Side-chain substitutions in a minibinder against an ArsR family transcriptional regulator

Target sequence: MKQLEIFKALSNKTRLEILQWLKDPAVSFPEQIHAGFEVGVCVGEIQRKSGLTQSTVSEYLSILQRAGLVSSTRVGQWTYYKRNEETFIELSKIIESDI

Starting binder, 94 residues: KKKKKKKKKKKKKKENEEKARKLIKKLKKKMKRFLKKPDEPKALEVLVEVSKDAVDILQVAGDDNEDIWNELKDLFADFFKEYKKKLREKKKKQ

The site on this ArsR family regulator was largely hydrophobic. In the starting design, binder helix 2 ran along the target's N-terminal helices: A54, V55 and L58 gathered around target F7, while L44, L47 and V48 met target L16. From binder helix 3, W69 and F76 reached target F7 and I94, and F80 lay against target I95. All structures and binding outcomes here were computed, not measured.

Each design was made from the best one so far, the incumbent, and compared with it. Substitutions always refer to the binder, and target residues are labelled as such.

1. V48I+K73E greatly reduced predicted binding. V48 had sat against target S11, N12, K13 and L16, and K73 against target I94. The variant had no reliable pose, so crowding by the larger isoleucine and harm from the charge reversal both remained conjectures.

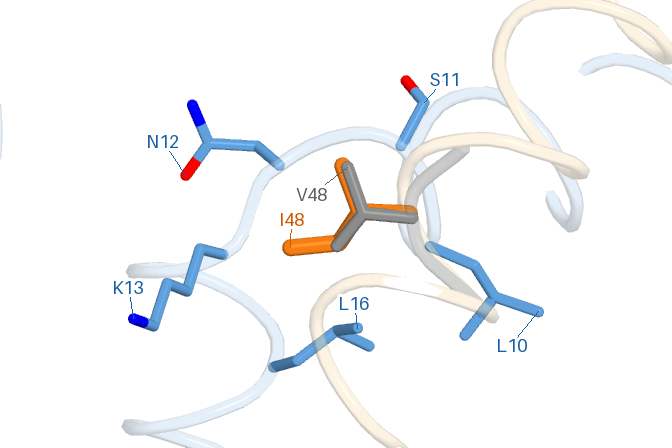
V48I overlaid on the incumbent's pose near target S11, N12, K13 and L16, with the old side chain gray, the new one orange and target residues blue. Dashes in these pictures mark polar contacts in a single prediction; some don't hold up in repeat predictions, and the text doesn't count them.

2. With L47F+A77G, predicted binding fell sharply. F47 kept the leucine's contacts with target L16, I95 and I99 and added target L10, while G77 preserved a backbone hydrogen bond to target I94. The contacts did not explain the loss, though the ring may have fitted poorly or glycine may have destabilized helix 3.

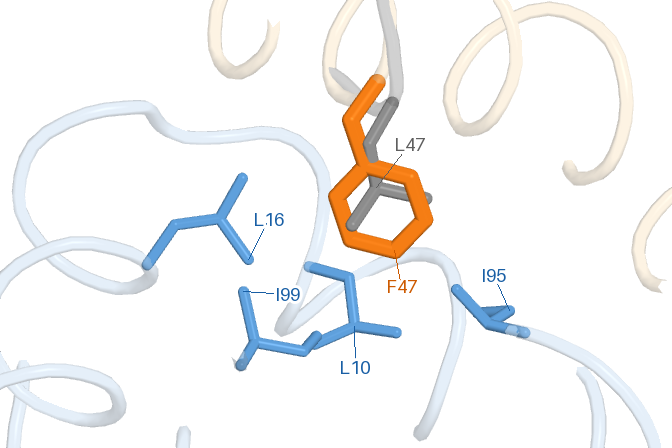
L47F among target L10, L16, I95 and I99.

3. K73A+F76V left predicted binding much reduced. V76 still met target F7 and I94, but A73 gave up the lysine's contact with target I94, and binder W69 lost target F7. Shortening both side chains probably left this patch underfilled.

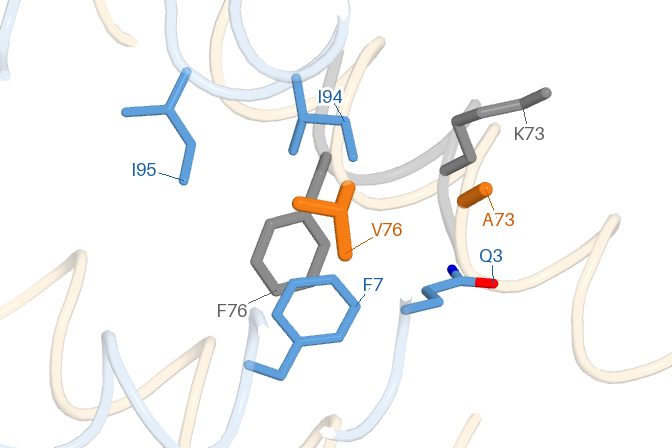
K73A+F76V beside target Q3, F7, I94 and I95.

4. S51R+A54V caused a large drop in predicted binding. S51 had rested against target L10 and S11, and A54 against target F7. The variant could not be placed with confidence; larger side chains at such close quarters may have held the helices apart.

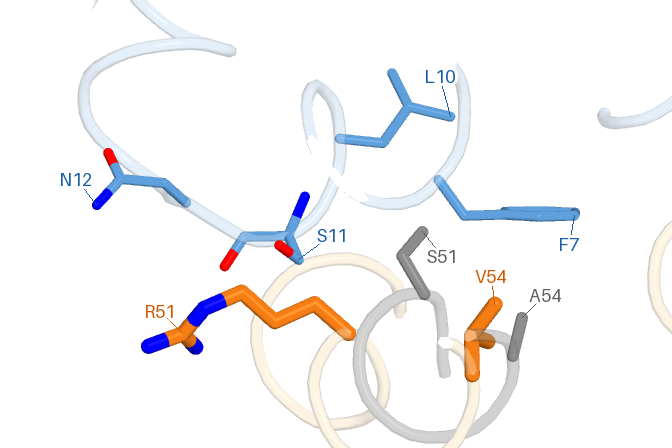
S51R+A54V overlaid on the incumbent's pose near target F7, L10, S11 and N12.

5. For L58R+E66D, predicted binding was strongly reduced, and the pose was uncertain. L58 had covered target Q3, L4 and F7, whereas E66 had no lasting target contact. Bringing a charge onto the leucine's hydrophobic patch was therefore the likelier cause.

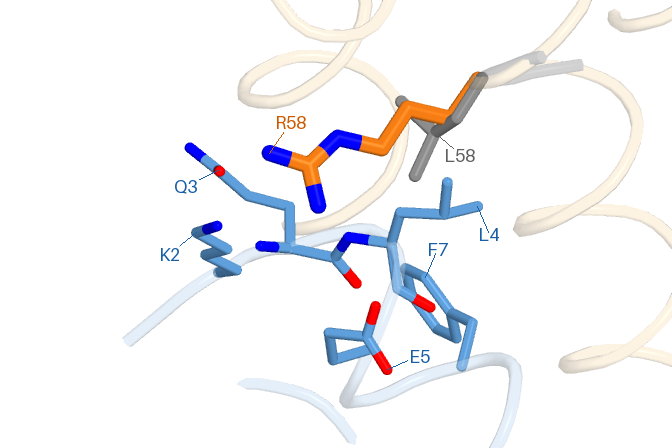
L58R overlaid on the incumbent's pose near target Q3, L4 and F7.

6. D63V+F80L lowered predicted binding substantially. In the binder's loop, V63 settled against target L4, which the aspartate had only grazed. However, L80 met target I94 in place of I95. Binder L47 also lost target I95, Q59 lost target L4, and A77 lost its hydrogen bond to target I94, suggesting a wider loosening.

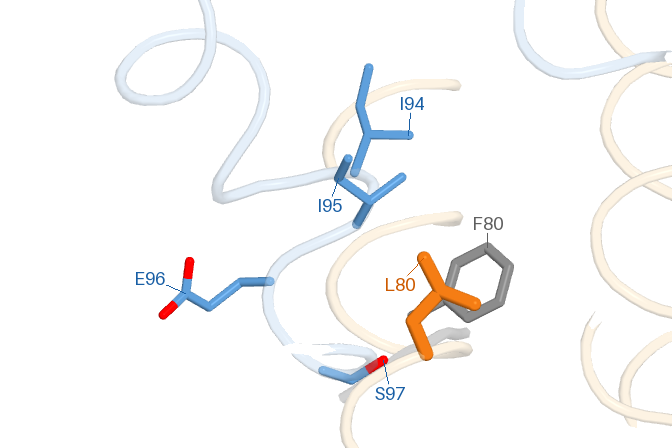
F80L beside target I94, I95, E96 and S97.

7. After E45R+F76H, predicted binding was far weaker, with no dependable pose. E45 had formed a salt bridge with target K13, which arginine would be expected to repel. Histidine offered a more polar ring where F76 had met target F7 and I94. Either could have contributed.

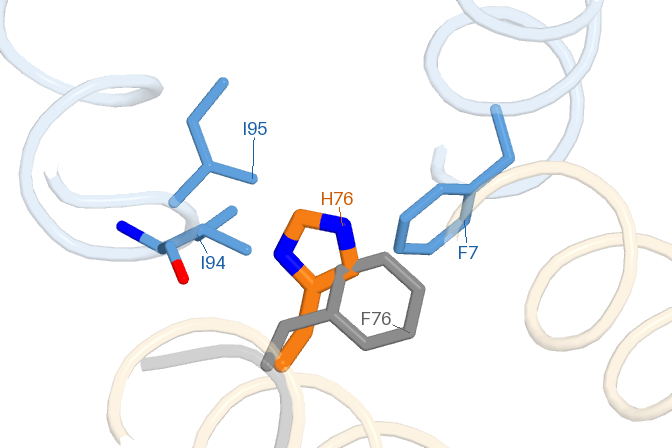
F76H overlaid on the incumbent's pose near target F7, I94 and I95.

8. A54S+L58K reduced predicted binding severely. Both original residues had touched target F7, and the variant found no clear placement. A hydroxyl and a charged amine are costly to remove from water, so they probably made poor neighbours for that ring.

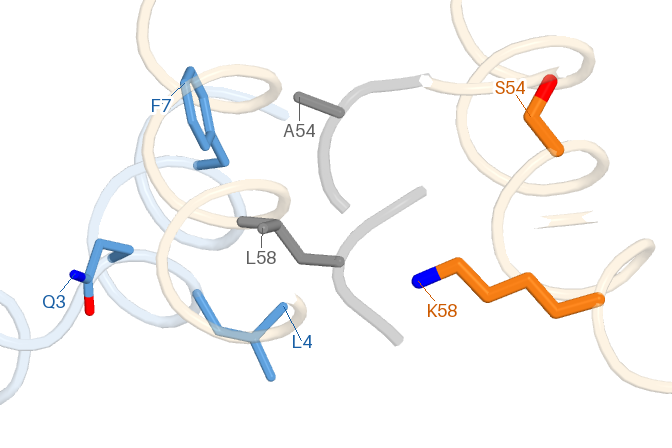
A54S+L58K overlaid on the incumbent's pose near target Q3, L4 and F7.

9. D63N+F76N brought a steep fall in predicted binding and left the pose unresolved. D63 had only brushed target Q3 and L4. Suspicion thus fell on N76, a small polar replacement for the ring that had contacted target F7 and I94.

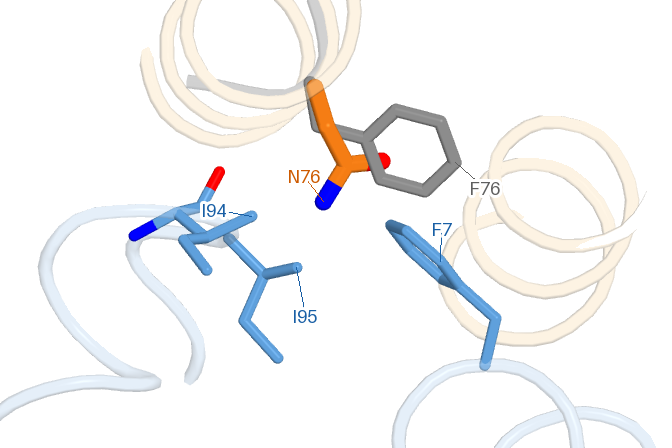
F76N overlaid on the incumbent's pose near target F7, I94 and I95.

10. With E45D+D63F+K84A, predicted binding was greatly reduced. The substitutions shortened the acid paired with target K13, put a bulky ring in the loop near target Q3 and L4, and removed a lysine that skimmed target E96 and S97. Without a trustworthy pose, the cause stayed open.

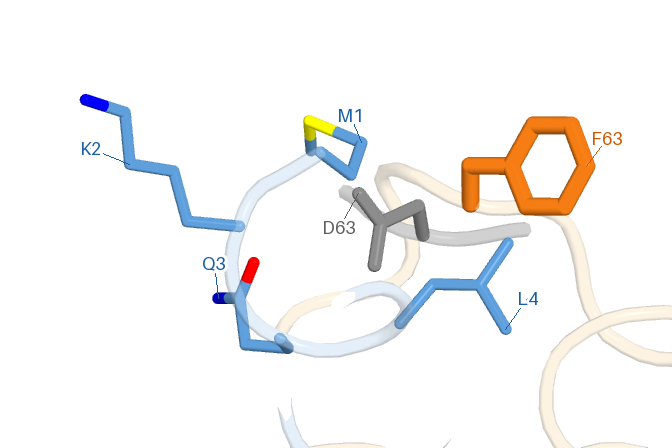
D63F with target M1, K2, Q3 and L4.

11. L44N+K84T improved predicted binding, and this design became the incumbent. L44 had leaned on target L16 and Q20; N44 instead hydrogen-bonded to that glutamine. T84 replaced the lysine's glancing contacts with a hydrogen bond to the backbone of target E96, and binder F76 shifted from target I94 to I95. Short polar side chains plausibly suited these polar edges of the site, though neither substitution was tested alone.

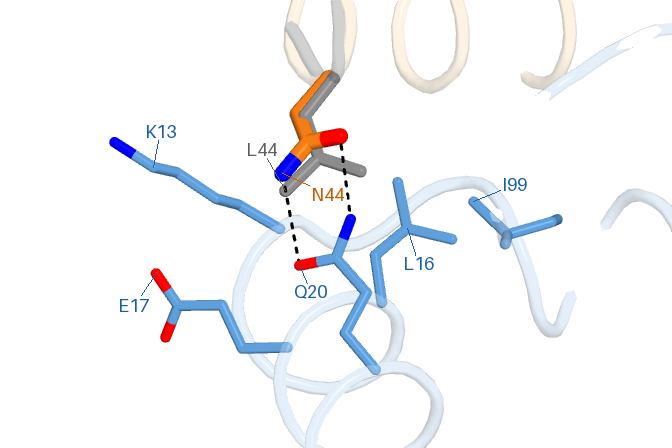
L44N near target K13, L16, E17, Q20 and I99.

12. K1S+T84K+K91A raised predicted binding and was carried forward. Restoring K84 traded the hydrogen bond to target E96 for a faint contact, and binder positions 1 and 91 had no persistent target contact before or after. The contacts did not account for the gain, but it suggested that this hydrogen bond was dispensable.

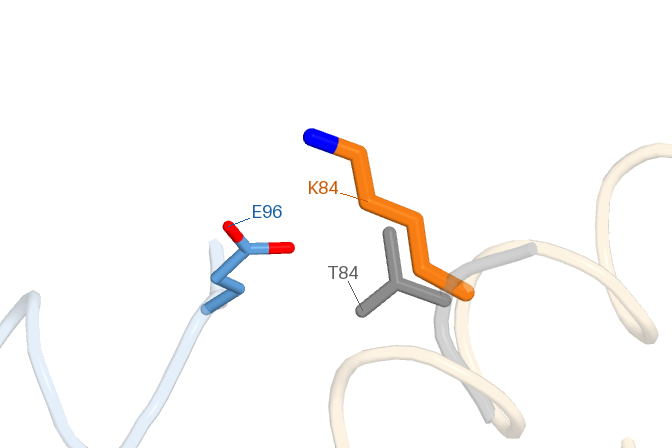
T84K beside target E96.

13. With K32D+F76I, predicted binding improved, giving a new incumbent. Position 32, in binder helix 1, made no stable target contact with either residue. I76 kept target F7 and exchanged target I95 for I94. Binder S51 gained target F7 as L58 lost it, and A77 nestled against target I94. Isoleucine, hydrophobic and larger than valine, may have fitted this patch better than the ring, although K32D could also have helped.

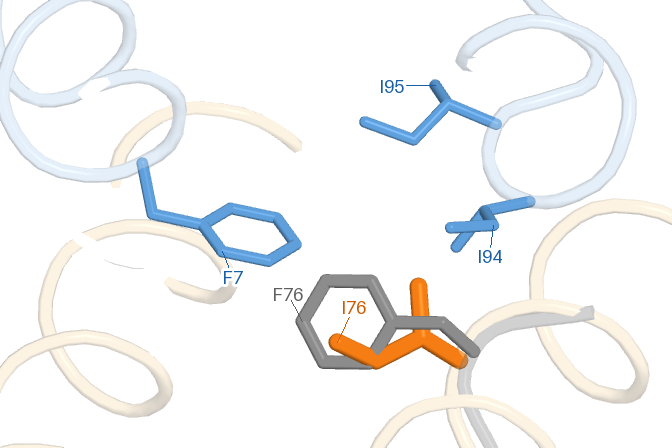
F76I beside target F7, I94 and I95.

14. S51F+K73I cut predicted binding sharply. F51 extended the serine's contacts with target F7 and L10 to target S11, I95 and I99, and I73 reached target F7 and I95 as well as I94. Meanwhile binder L47, L58 and Q59 lost target I95, Q3 and L4, respectively. The added bulk may have made local contacts at the expense of the fit along helix 2.

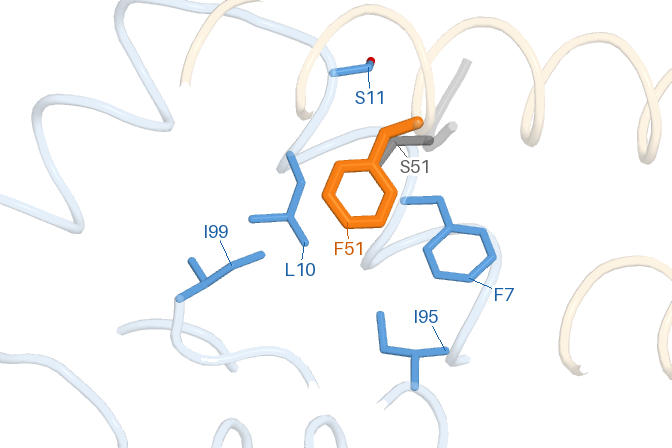
S51F among target F7, L10, S11, I95 and I99.

15. K52L+L58Q+D63E gave much lower predicted binding and no convincing pose. In the incumbent, K52 touched target S11, while L58 and D63 lay against target Q3 and L4, with the D63 backbone hydrogen-bonded to target Q3. Another polar replacement for L58 was a plausible cause, but its effect could not be separated from the others.

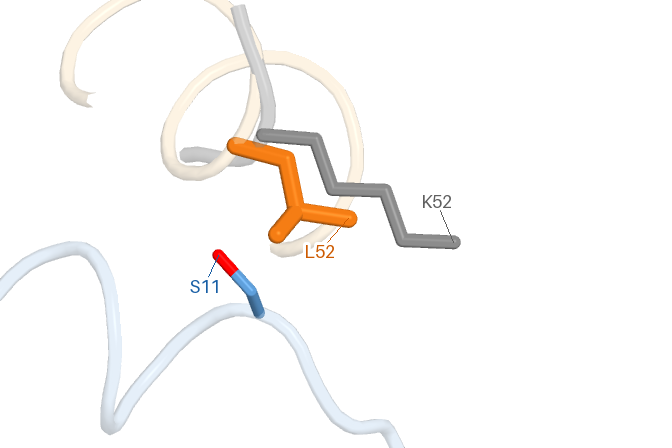
K52L overlaid on the incumbent's pose near target S11.

16. E45W+K84N left predicted binding essentially unchanged, so the incumbent stayed. E45 by then had no consistent target contact, and W45 reached target K13. N84 kept the lysine's contact with target E96 and added a hydrogen bond to its backbone. These peripheral additions apparently mattered little, or their effects cancelled.

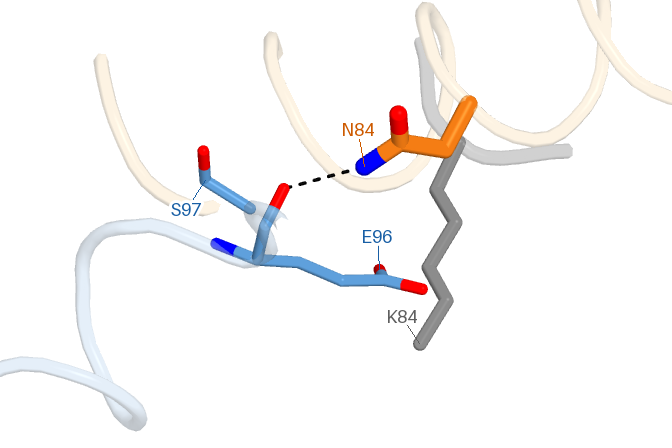
K84N beside target E96 and S97.

The best design overall was design 13, which differed from the start by K1S+K32D+L44N+F76I+K91A. Its predicted binding was greatly improved over the start, and its interface was modelled with confidence.

Final binder: SKKKKKKKKKKKKKENEEKARKLIKKLKKKMDRFLKKPDEPKANEVLVEVSKDAVDILQVAGDDNEDIWNELKDLIADFFKEYKKKLREKAKKQ

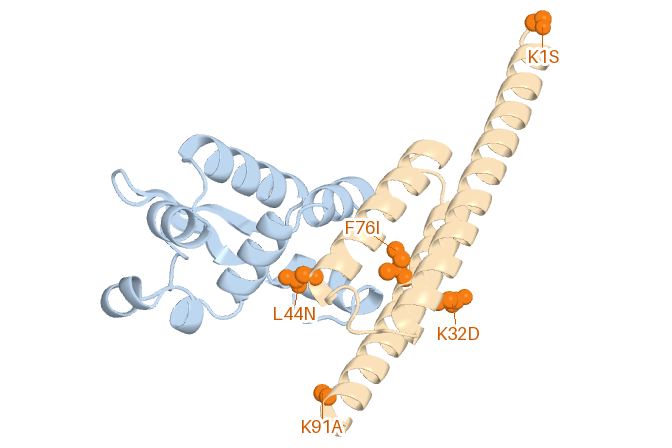
The final complex, with the target pale blue, the binder pale orange and the side chains that differ from the start as orange spheres.

Against this target, the predictions favored a closely fitted hydrophobic core. On binder helix 2, that meant aliphatic L47 and V48 against target L16, small S51 and A54 beside target F7, and aliphatic V55 and L58 over target L4. On helix 3, it meant hydrophobic W69 and I76 across target F7 and I94, the long K73 side chain and small A77 against target I94, and aromatic F80 on target I95. Polar residues suited the rim, where binder N44 hydrogen-bonded to target Q20 and position 84 accepted lysine, threonine or asparagine near target E96.

The predictions disfavored designs with polar or charged residues at binder positions 58 or 76, more bulk at 47 or 51, a replacement for K73, or leucine in place of F80. Because substitutions always came in combination, each of these preferences remained an inference. Additional contacts alone did not ensure better predicted binding.